# Redesigning a minibinder for a Kurthia lipoprotein

The target is a putative lipoprotein from Kurthia, possibly just one domain of the full protein. The binding site lies mostly on its beta strands and takes in a few neighbouring loop residues.

Target sequence: MKKIIAFILFSQLFLLTACENTTIFSGESKDWKNKYVSSDNDQSGDFDLVIMYIGKEPAPAKINYEYSLANKFNRKAENLELKDNKVQFEKVACDDCGITEDSTIPFGIQYNNKSEIIELEPK

Starting minibinder, 90 residues: SFRERLRELRRELREIRREFREALRRRRRGLARIRLAVKFIYKLFIQLLRQNGIEVDEELERRVRLPETEEEIEQSINEVEQLLEEFINQ

Predicted structure:
């Protein structure tokens, strides 16, 4: 009986650590749905980024974006064309792409004659 | 119209200032969002000027940057506000 209780407690510890390698952030507005996925630790690793247009009006031909990691590191791109209503980056290497679960990613999008800031929240 | 768009930007800037003051009072993560919002309002203002045939010099473009400190955030808000008022009141 003591070994069964220890096995159950030990199994629960493994469940608590199952998600440490990947952190998912997402946010949505009327026109946009964005997802940022960081893999590995907060010192090095890679990320995925999806910027998806979900608005009812025709999709913008080009967008600019800029977002902030850890209130220090900004990443941006300009004059990006949408493909299938989205811009997608997969497995982009980064030195400082790690973010703790307690932070958000403010994500700015400029399109047409307007802009939005979407807070990407940890999931 | 040009003037209507300027008033729209002024309203957005007033909201950004309000959010900035709240972020300072609560010492929350909202400052990173405020920094981006200030930069983007500057970019929209510059874009609006160019769309209406107004020449934008290098000094003004240089001010379109990500403010680094709380003082720089406030300075940037004040600068955009002053410029907006100058064009609105012409």
């Amino acid at each position: 009986m003591k070994k069964i209780i220890a096995f159950i407690l030990f199994s629960q510890l493994f469940l608590l650590t199952a998600c440490e390698n990947t952190t998912i952030f997402s946010g949505e507005s009327k026109d946009w749905k964005n997802k940022y996925v960081s893999s590995d630790n907060d010192q090095s690793g890679d990320f995925d980024l999806v910027i998806m247009y979900i608005g009812k009006e025709p999709a913008p031909a080009k967008i600019n974006y800029e977002y902030s990691l850890a209130n220090k590191f900004n990443r941006k791109a300009e004059n990006l064309e949408l493909k299938d209503n989205k811009v997608q980056f997969e497995k982009v290497a980064c030195d400082d792409c790690g973010i703790t679960e307690d932070s958000t990613i403010p994500f700015g999008i400029q399109y047409n004659n307007k802009s939005e800031i979407i807070e990407l929240e940890p999931k | 119209s040009f003037r209507e768009r300027l008033r729209e930007l002024r309203r957005e800037l007033r909201e950004i200032r309000r959010e900035f003051r709240e972020a300072l009072r609560r010492r929350r993560r909202g400052l990173a969002r405020i920094r981006l919002a200030v930069k983007f309002i500057y970019k929209l203002f510059i874009q609006l000027l160019r769309q209406n045939g107004i020449e934008v010099d290098e000094e003004l473009e240089r001010r379109v940057r990500l403010p680094e400190t709380e003082e720089e955030i406030e300075q940037s808000i004040n600068e955009v506000e002053q410029l907006l008022e100058e064009f609105i009141n012409q």

All structures and binding outcomes here come from computational prediction, not from experiments.

The binder meets the site mainly with its second helix. Its Leu36, Phe40 and Leu44 lie against the strands, while Arg33, Lys39 and Lys43 pair with the target's Glu119, Glu66 and Glu78, respectively. Every mutation below is in the binder, and each variant is built on, and compared with, the best design so far.

## p.Lys39Met and p.Phe40Met

What happens with methionine at these adjacent positions in helix 2?

Prediction: The variant ranks worse. Lys39 forms a salt bridge with target Glu66, whereas Met39 makes no lasting contact. Met40 keeps much of the phenylalanine's footprint but loses target Glu66 and Ile117. The binder's Lys43 also switches from Glu78 to Glu66 and gives up its hydrogen bond to Gln110. Either mutation could account for the decline.

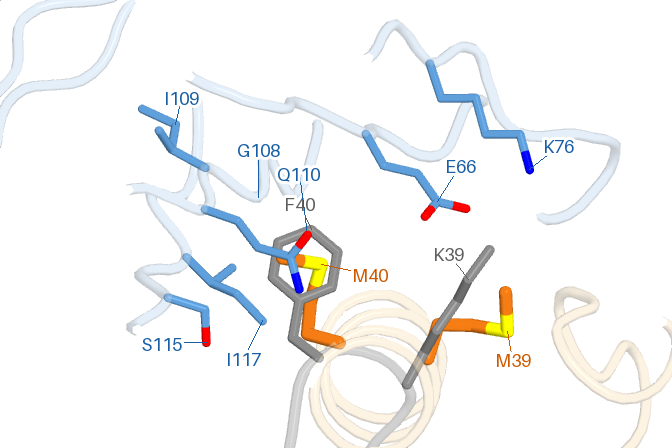
Mutations p.Lys39Met and p.Phe40Met near target Glu66, Gly108, Gln110 and Ile117, with old side chains in gray, new ones in orange and target residues in blue. Each close-up shows one of several predicted models, with close polar atoms joined by dashes; the description keeps to bonds found in a majority of the models.

## p.Leu36Val and p.Phe40Ile

How do beta-branched side chains fare on the binding face?

Prediction: Binding is expected to weaken greatly, and no reliable complex emerges. In the starting design, Leu36 rests against target Glu66, Tyr67 and Pro106, and Phe40 covers the surface around Gly108. Both replacements are smaller and less favourable in a helix, so they may fail to fill the space against the strands.

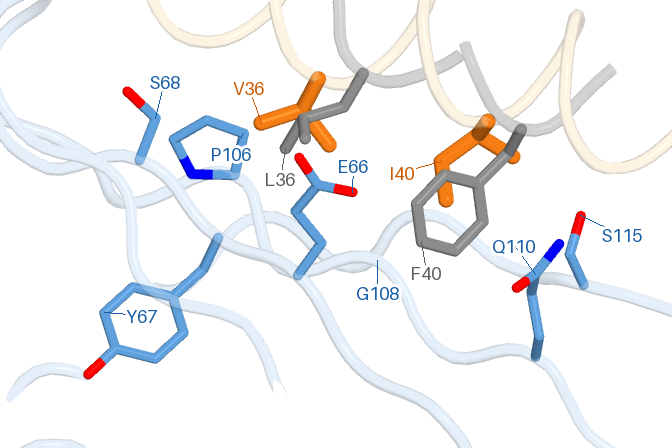
Mutations p.Leu36Val and p.Phe40Ile, with target Glu66, Tyr67, Pro106 and Gly108.

## p.Leu36Glu

What does a negative charge do at position 36?

Prediction: Predicted affinity is far lower, with the binder's placement left uncertain. Glutamate would put a carboxylate where leucine makes nonpolar contacts, close to the target's own acidic Glu66. Charge repulsion and the cost of shedding water are plausible causes.

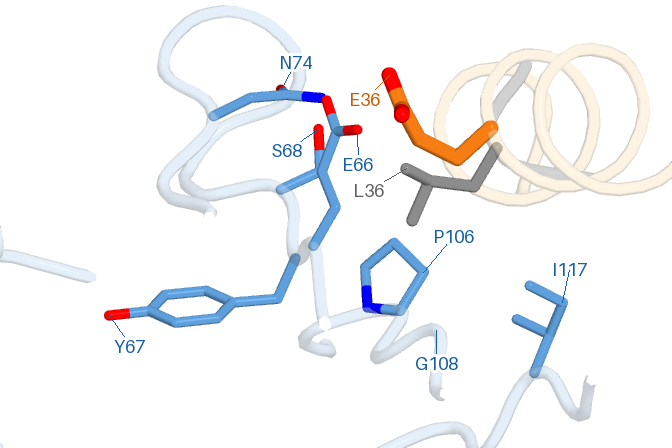
Mutation p.Leu36Glu, laid onto the earlier design's pose, near target Glu66, Tyr67 and Pro106.

## p.Lys39Tyr

How does an aromatic ring compare with lysine at position 39?

Prediction: This variant ranks far worse. Tyrosine removes a like-charge encounter with target Lys76, but also the salt bridge to Glu66, and it only grazes those residues. The binder's Lys43 loses its hydrogen bond to target Gln110 too. The salt bridge seems to be worth more than the repulsion costs.

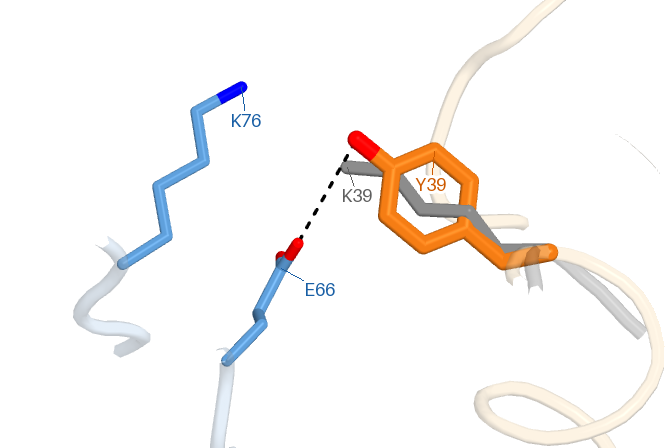
Mutation p.Lys39Tyr beside target Glu66 and Lys76.

## p.Arg27Gly and p.Ile34Val

What comes of shrinking a loop residue and a helix 2 residue together?

Prediction: The pair is predicted to strengthen binding. Neither position holds a steady contact with the target, before or after, so contacts do not explain the gain. Glycine might ease the turn leading into helix 2, but the two effects cannot be separated. Both mutations are carried forward.

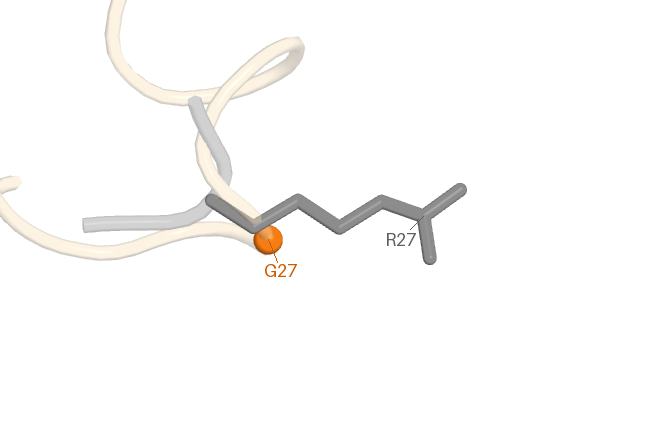
Mutation p.Arg27Gly, with no target residue near enough to draw.

## p.Phe40Val

What if position 40 alone becomes valine?

Prediction: Modelled affinity is much lower, and the complex has no dependable pose. Phe40 spans target Glu66, Gly108, Ile109, Gln110 and Ser115. Because glycine has no side chain, Gly108 probably leaves a hollow that a broad ring can cover and valine cannot. This variant shows the importance of Phe40 in isolation.

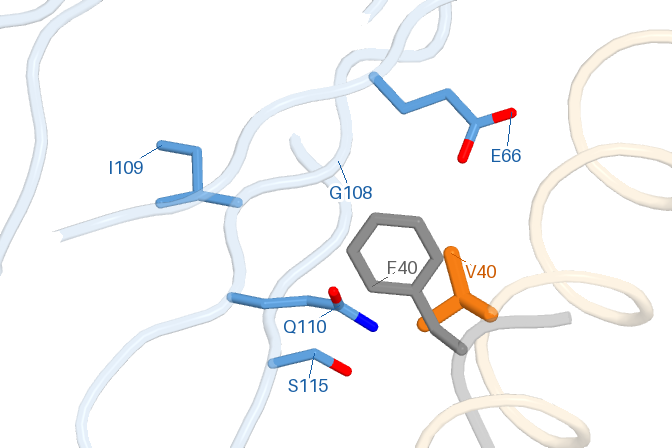
Mutation p.Phe40Val, with target Glu66, Gly108, Ile109, Gln110 and Ser115.

## p.Arg35Leu and p.Phe40Ser

How does the design respond to a nonpolar residue at 35 and a polar one at 40?

Prediction: It ranks much worse. Position 35 stays marginal, brushing target Asn74 instead of Asn71. Ser40 makes a hydrogen bond to target Ser115, but the ring's packing is gone, and the binder's Arg5 and Arg33 lose hydrogen bonds to the target backbone. Given the valine result, losing the ring is the likelier cause.

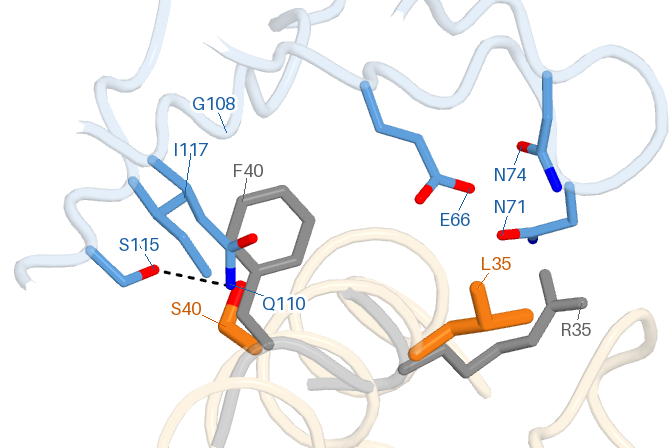
Mutations p.Arg35Leu and p.Phe40Ser near target Asn71, Asn74, Gly108 and Ser115.

## p.Leu31Glu and p.Arg33Leu

What is the effect of these two changes at the start of helix 2?

Prediction: Computed affinity is far lower, and no trustworthy pose is found. Leu31 has no steady target contact, but Arg33 forms a salt bridge with target Glu119 and a hydrogen bond to the backbone of Ile117. A leucine side chain can make neither. That loss is a reasonable explanation, though Glu31 may also disturb the binder.

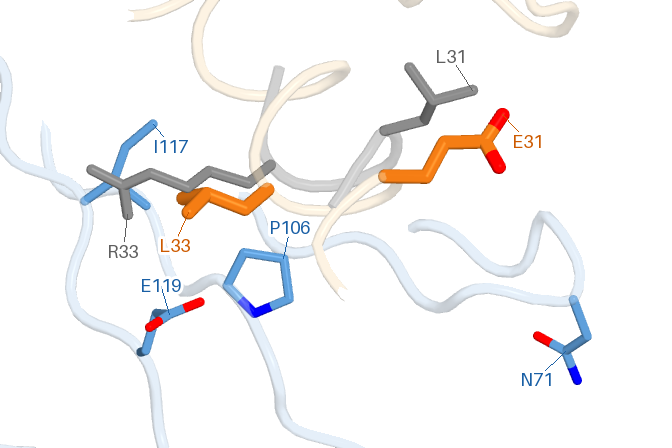
Mutations p.Leu31Glu and p.Arg33Leu, with target Pro106, Ile117 and Glu119.

## p.Val80Leu

What does a larger nonpolar side chain do in helix 4?

Prediction: Predicted affinity is higher. Neither valine nor leucine engages the target here, so any benefit is presumably indirect. Leucine favours helices more than valine does and might pack the binder's core better. The mutation joins the best design so far.

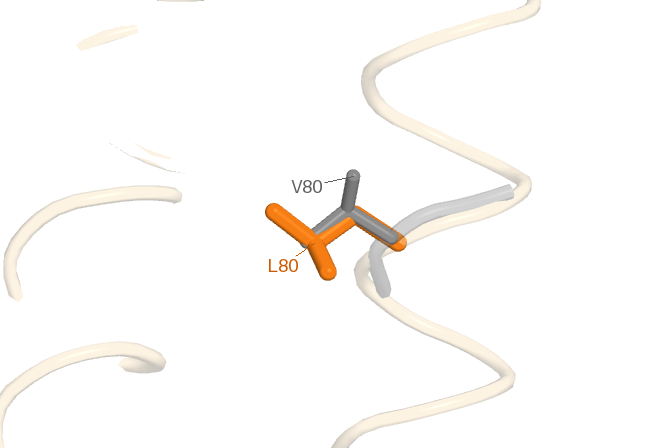
Mutation p.Val80Leu, with no target residue close enough to show.

## p.Lys39Asn and p.Lys43Glu

What happens when one interface lysine turns neutral and the other acidic?

Prediction: The mutations are predicted to weaken binding sharply, leaving the pose unresolved. Lys39 pairs with target Glu66, while Lys43 pairs with Glu78 and hydrogen-bonds to Gln110. Neither replacement can form those salt bridges, and Glu43 would probably be repelled by Glu78.

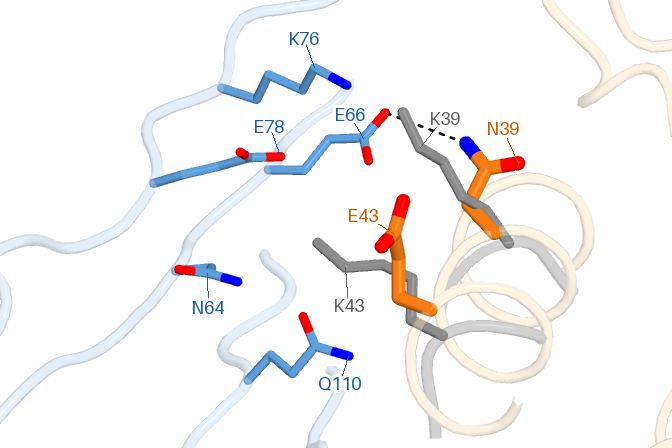
Mutations p.Lys39Asn and p.Lys43Glu near target Glu66, Lys76, Glu78 and Gln110.

## p.Ala32Arg and p.Lys39Tyr

How does tyrosine at 39 behave alongside arginine at 32?

Prediction: The combination ranks worse. Ala32 only skims the target, whereas Arg32 lies against Ser68 and Pro106 and hydrogen-bonds to the backbone of Ser68 and Thr104. Tyr39 again loses the salt bridge to target Glu66, and the binder's Lys43 again releases Gln110. The setback is smaller than with tyrosine alone, so arginine may partly compensate, although the parent design has changed since then.

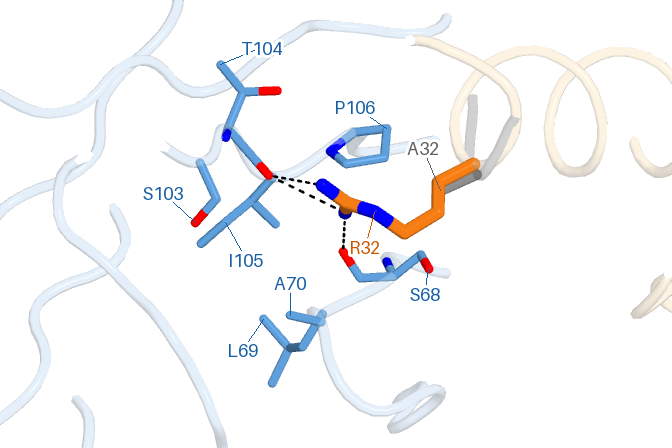
Mutation p.Ala32Arg beside target Ser68, Thr104 and Pro106.

## p.Ala32Asp and p.Lys39Glu

And with acidic residues at the same two positions?

Prediction: Expected affinity is much lower. Asp32 touches target Leu69 and hydrogen-bonds to the backbone of Ala70. Glu39, however, sets a negative charge next to target Glu66, and the binder's Lys43 loses its hydrogen bond to Gln110. Turning attraction into repulsion probably outweighs the new contacts, in keeping with the other replacements of Lys39.

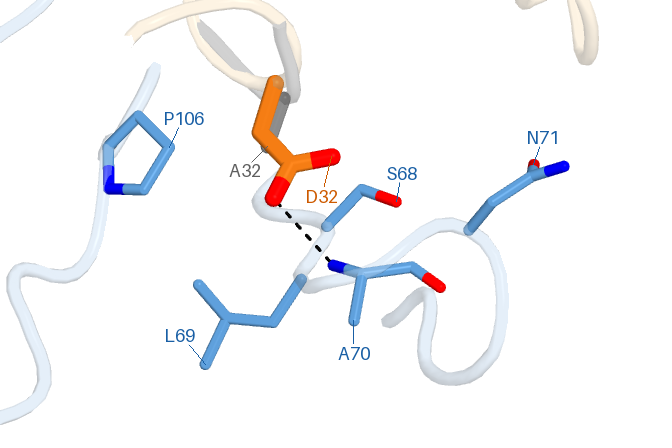
Mutation p.Ala32Asp beside target Ser68, Leu69, Ala70 and Asn71.

## p.Phe40Ile and p.Leu44Thr

What do isoleucine and threonine do one helical turn apart?

Prediction: The variant ranks far worse. Ile40 reaches only target Gly108, a fraction of the surface under phenylalanine. Leu44 lies against target Gln110, Lys114 and Ser115; Thr44 keeps Lys114 and hydrogen-bonds to Gln110. Farther out, the binder's Arg33 and Gln47 lose hydrogen bonds, suggesting that a poorer central fit unsettles both ends. Threonine's own share is unclear.

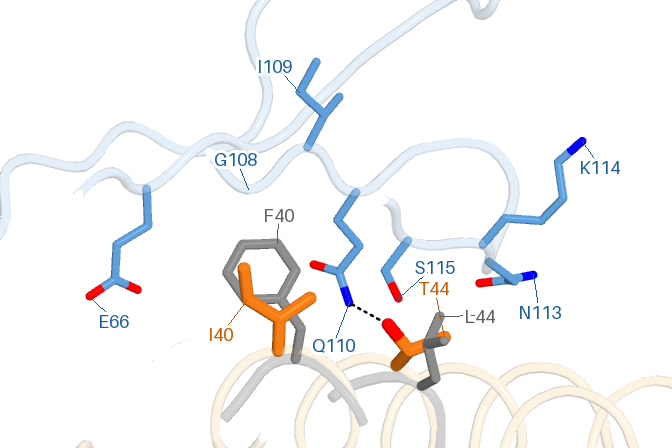
Mutations p.Phe40Ile and p.Leu44Thr, with target Gly108, Gln110, Lys114 and Ser115.

## p.Arg33Lys and p.Arg35Pro

What follows when two arginines in helix 2 become lysine and proline?

Prediction: Binding is predicted to weaken. Lys33 still touches target Glu119, but without the salt bridge or the hydrogen bond to the Ile117 backbone. Arginine's forked tip may be what lets it hold both, so positive charge alone seems insufficient. Pro35 gives up only a faint contact with target Asn71, though it could also strain the helix.

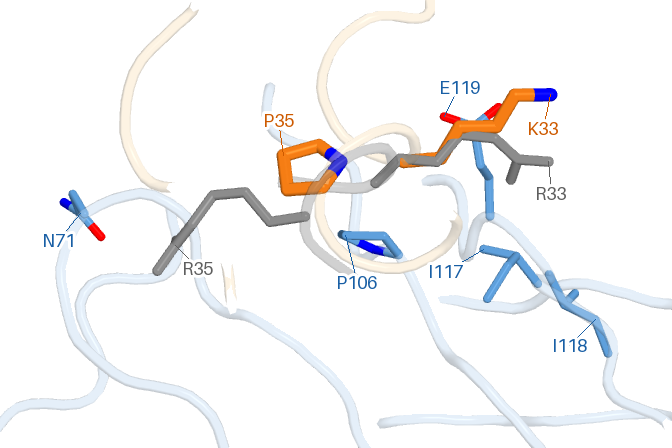
Mutations p.Arg33Lys and p.Arg35Pro near target Asn71, Ile117 and Glu119.

## p.Ala32Pro and p.Arg35Lys

What about proline at 32 and lysine at 35?

Prediction: Predicted affinity is essentially unchanged. Pro32 settles against target Asn71, while Lys35 drops arginine's light contact with that residue. Proline is often tolerated in a helix's first turn, and both positions appear peripheral. Neither mutation is kept.

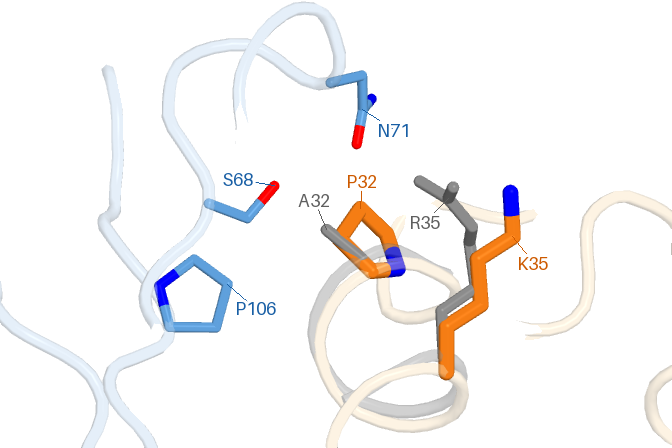
Mutations p.Ala32Pro and p.Arg35Lys, with target Ser68, Asn71 and Pro106.

## p.Ile41Asn and p.Arg62Gly

How do asparagine in helix 2 and glycine in helix 3 affect the design?

Prediction: The variant ranks better. Neither position has a lasting target contact in either design, even though residue 41 directly follows Phe40. A change in how the binder's helices sit together is conceivable, but the contacts give no explanation and neither mutation can be credited alone. Both are carried forward.

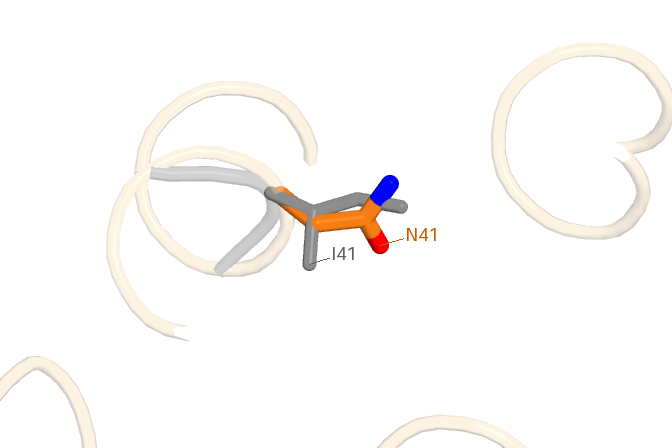
Mutation p.Ile41Asn, with no target residue within drawing range.

## p.Gln47Glu

What changes when the amide at position 47 becomes a carboxylate?

Prediction: Modelled affinity is lower. Gln47 hydrogen-bonds to target Gln110, Asn113 and the backbone of Asn112, while Glu47 retains only Gln110. Glutamine can both donate and accept hydrogen bonds, but charged glutamate only accepts them, which likely explains its poorer match to this loop.

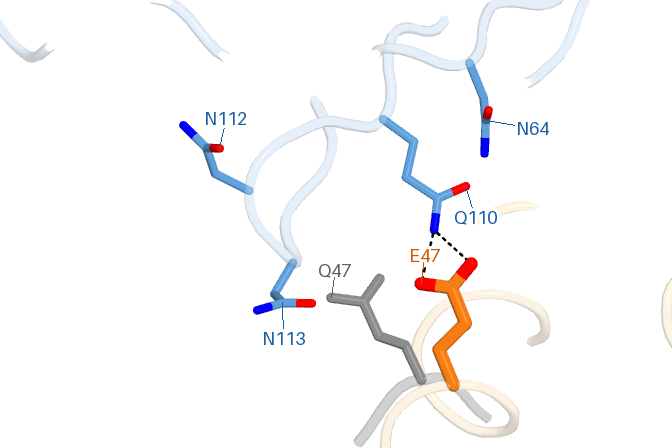
Mutation p.Gln47Glu beside target Gln110, Asn112 and Asn113.

## p.Gln47Glu and p.Arg50Glu

How does glutamate at 47 fare with another glutamate one turn along?

Prediction: This pair is also expected to weaken binding. Glu47 again holds only target Gln110, and position 50 makes no steady target contact as either residue. The lost hydrogen bonds at 47 seem sufficient to explain the result.

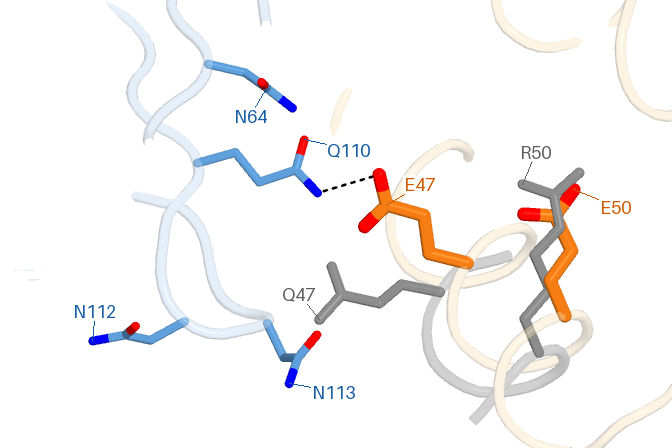
Mutations p.Gln47Glu and p.Arg50Glu, with target Gln110, Asn112 and Asn113.

## The final design

The best design overall carries p.Arg27Gly, p.Ile34Val, p.Ile41Asn, p.Arg62Gly and p.Val80Leu. It ranks far better than the start, and its interface is predicted with confidence.

Final sequence: SFRERLRELRRELREIRREFREALRRGRRGLARVRLAVKFNYKLFIQLLRQNGIEVDEELEGRVRLPETEEEIEQSINELEQLLEEFINQ

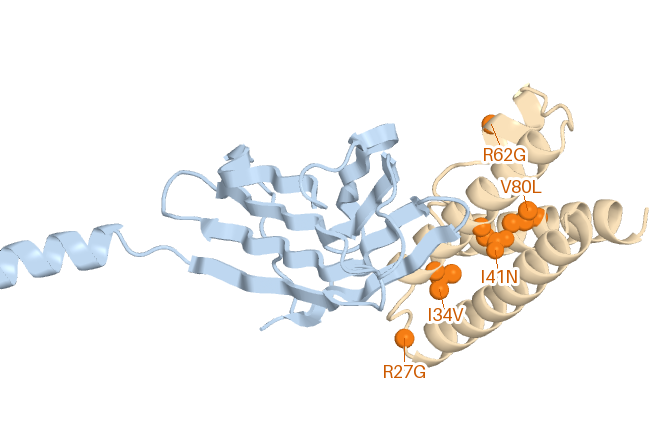
The final complex, with the target in pale blue, the binder in pale orange and side chains that differ from the start as orange spheres.

## What this target wants from a binder

The predictions favor a helix with a nonpolar centre: a broad phenylalanine at 40 over target Gly108, flanked by leucines at 36 and 44. Evidence is strongest for Phe40 and Leu36, since Leu44 is never changed alone.

Around that centre, they favor positive side chains facing the target's glutamates: Arg33 for Glu119, Lys39 for Glu66 and Lys43 for Glu78. A neutral amide at 47 suits the target's Asn112–Asn113 loop, which the binder's Arg5 and Gln51 also contact, though those two are untested.

The changes to avoid are smaller side chains at 40, acidic ones at 36, 39, 43 or 47, and loss of Arg33 or Lys39. Positions 32 and 35 look more forgiving. Every predicted gain comes from positions without steady target contacts, so the predictions favor preserving this binding face and refining the scaffold that holds it.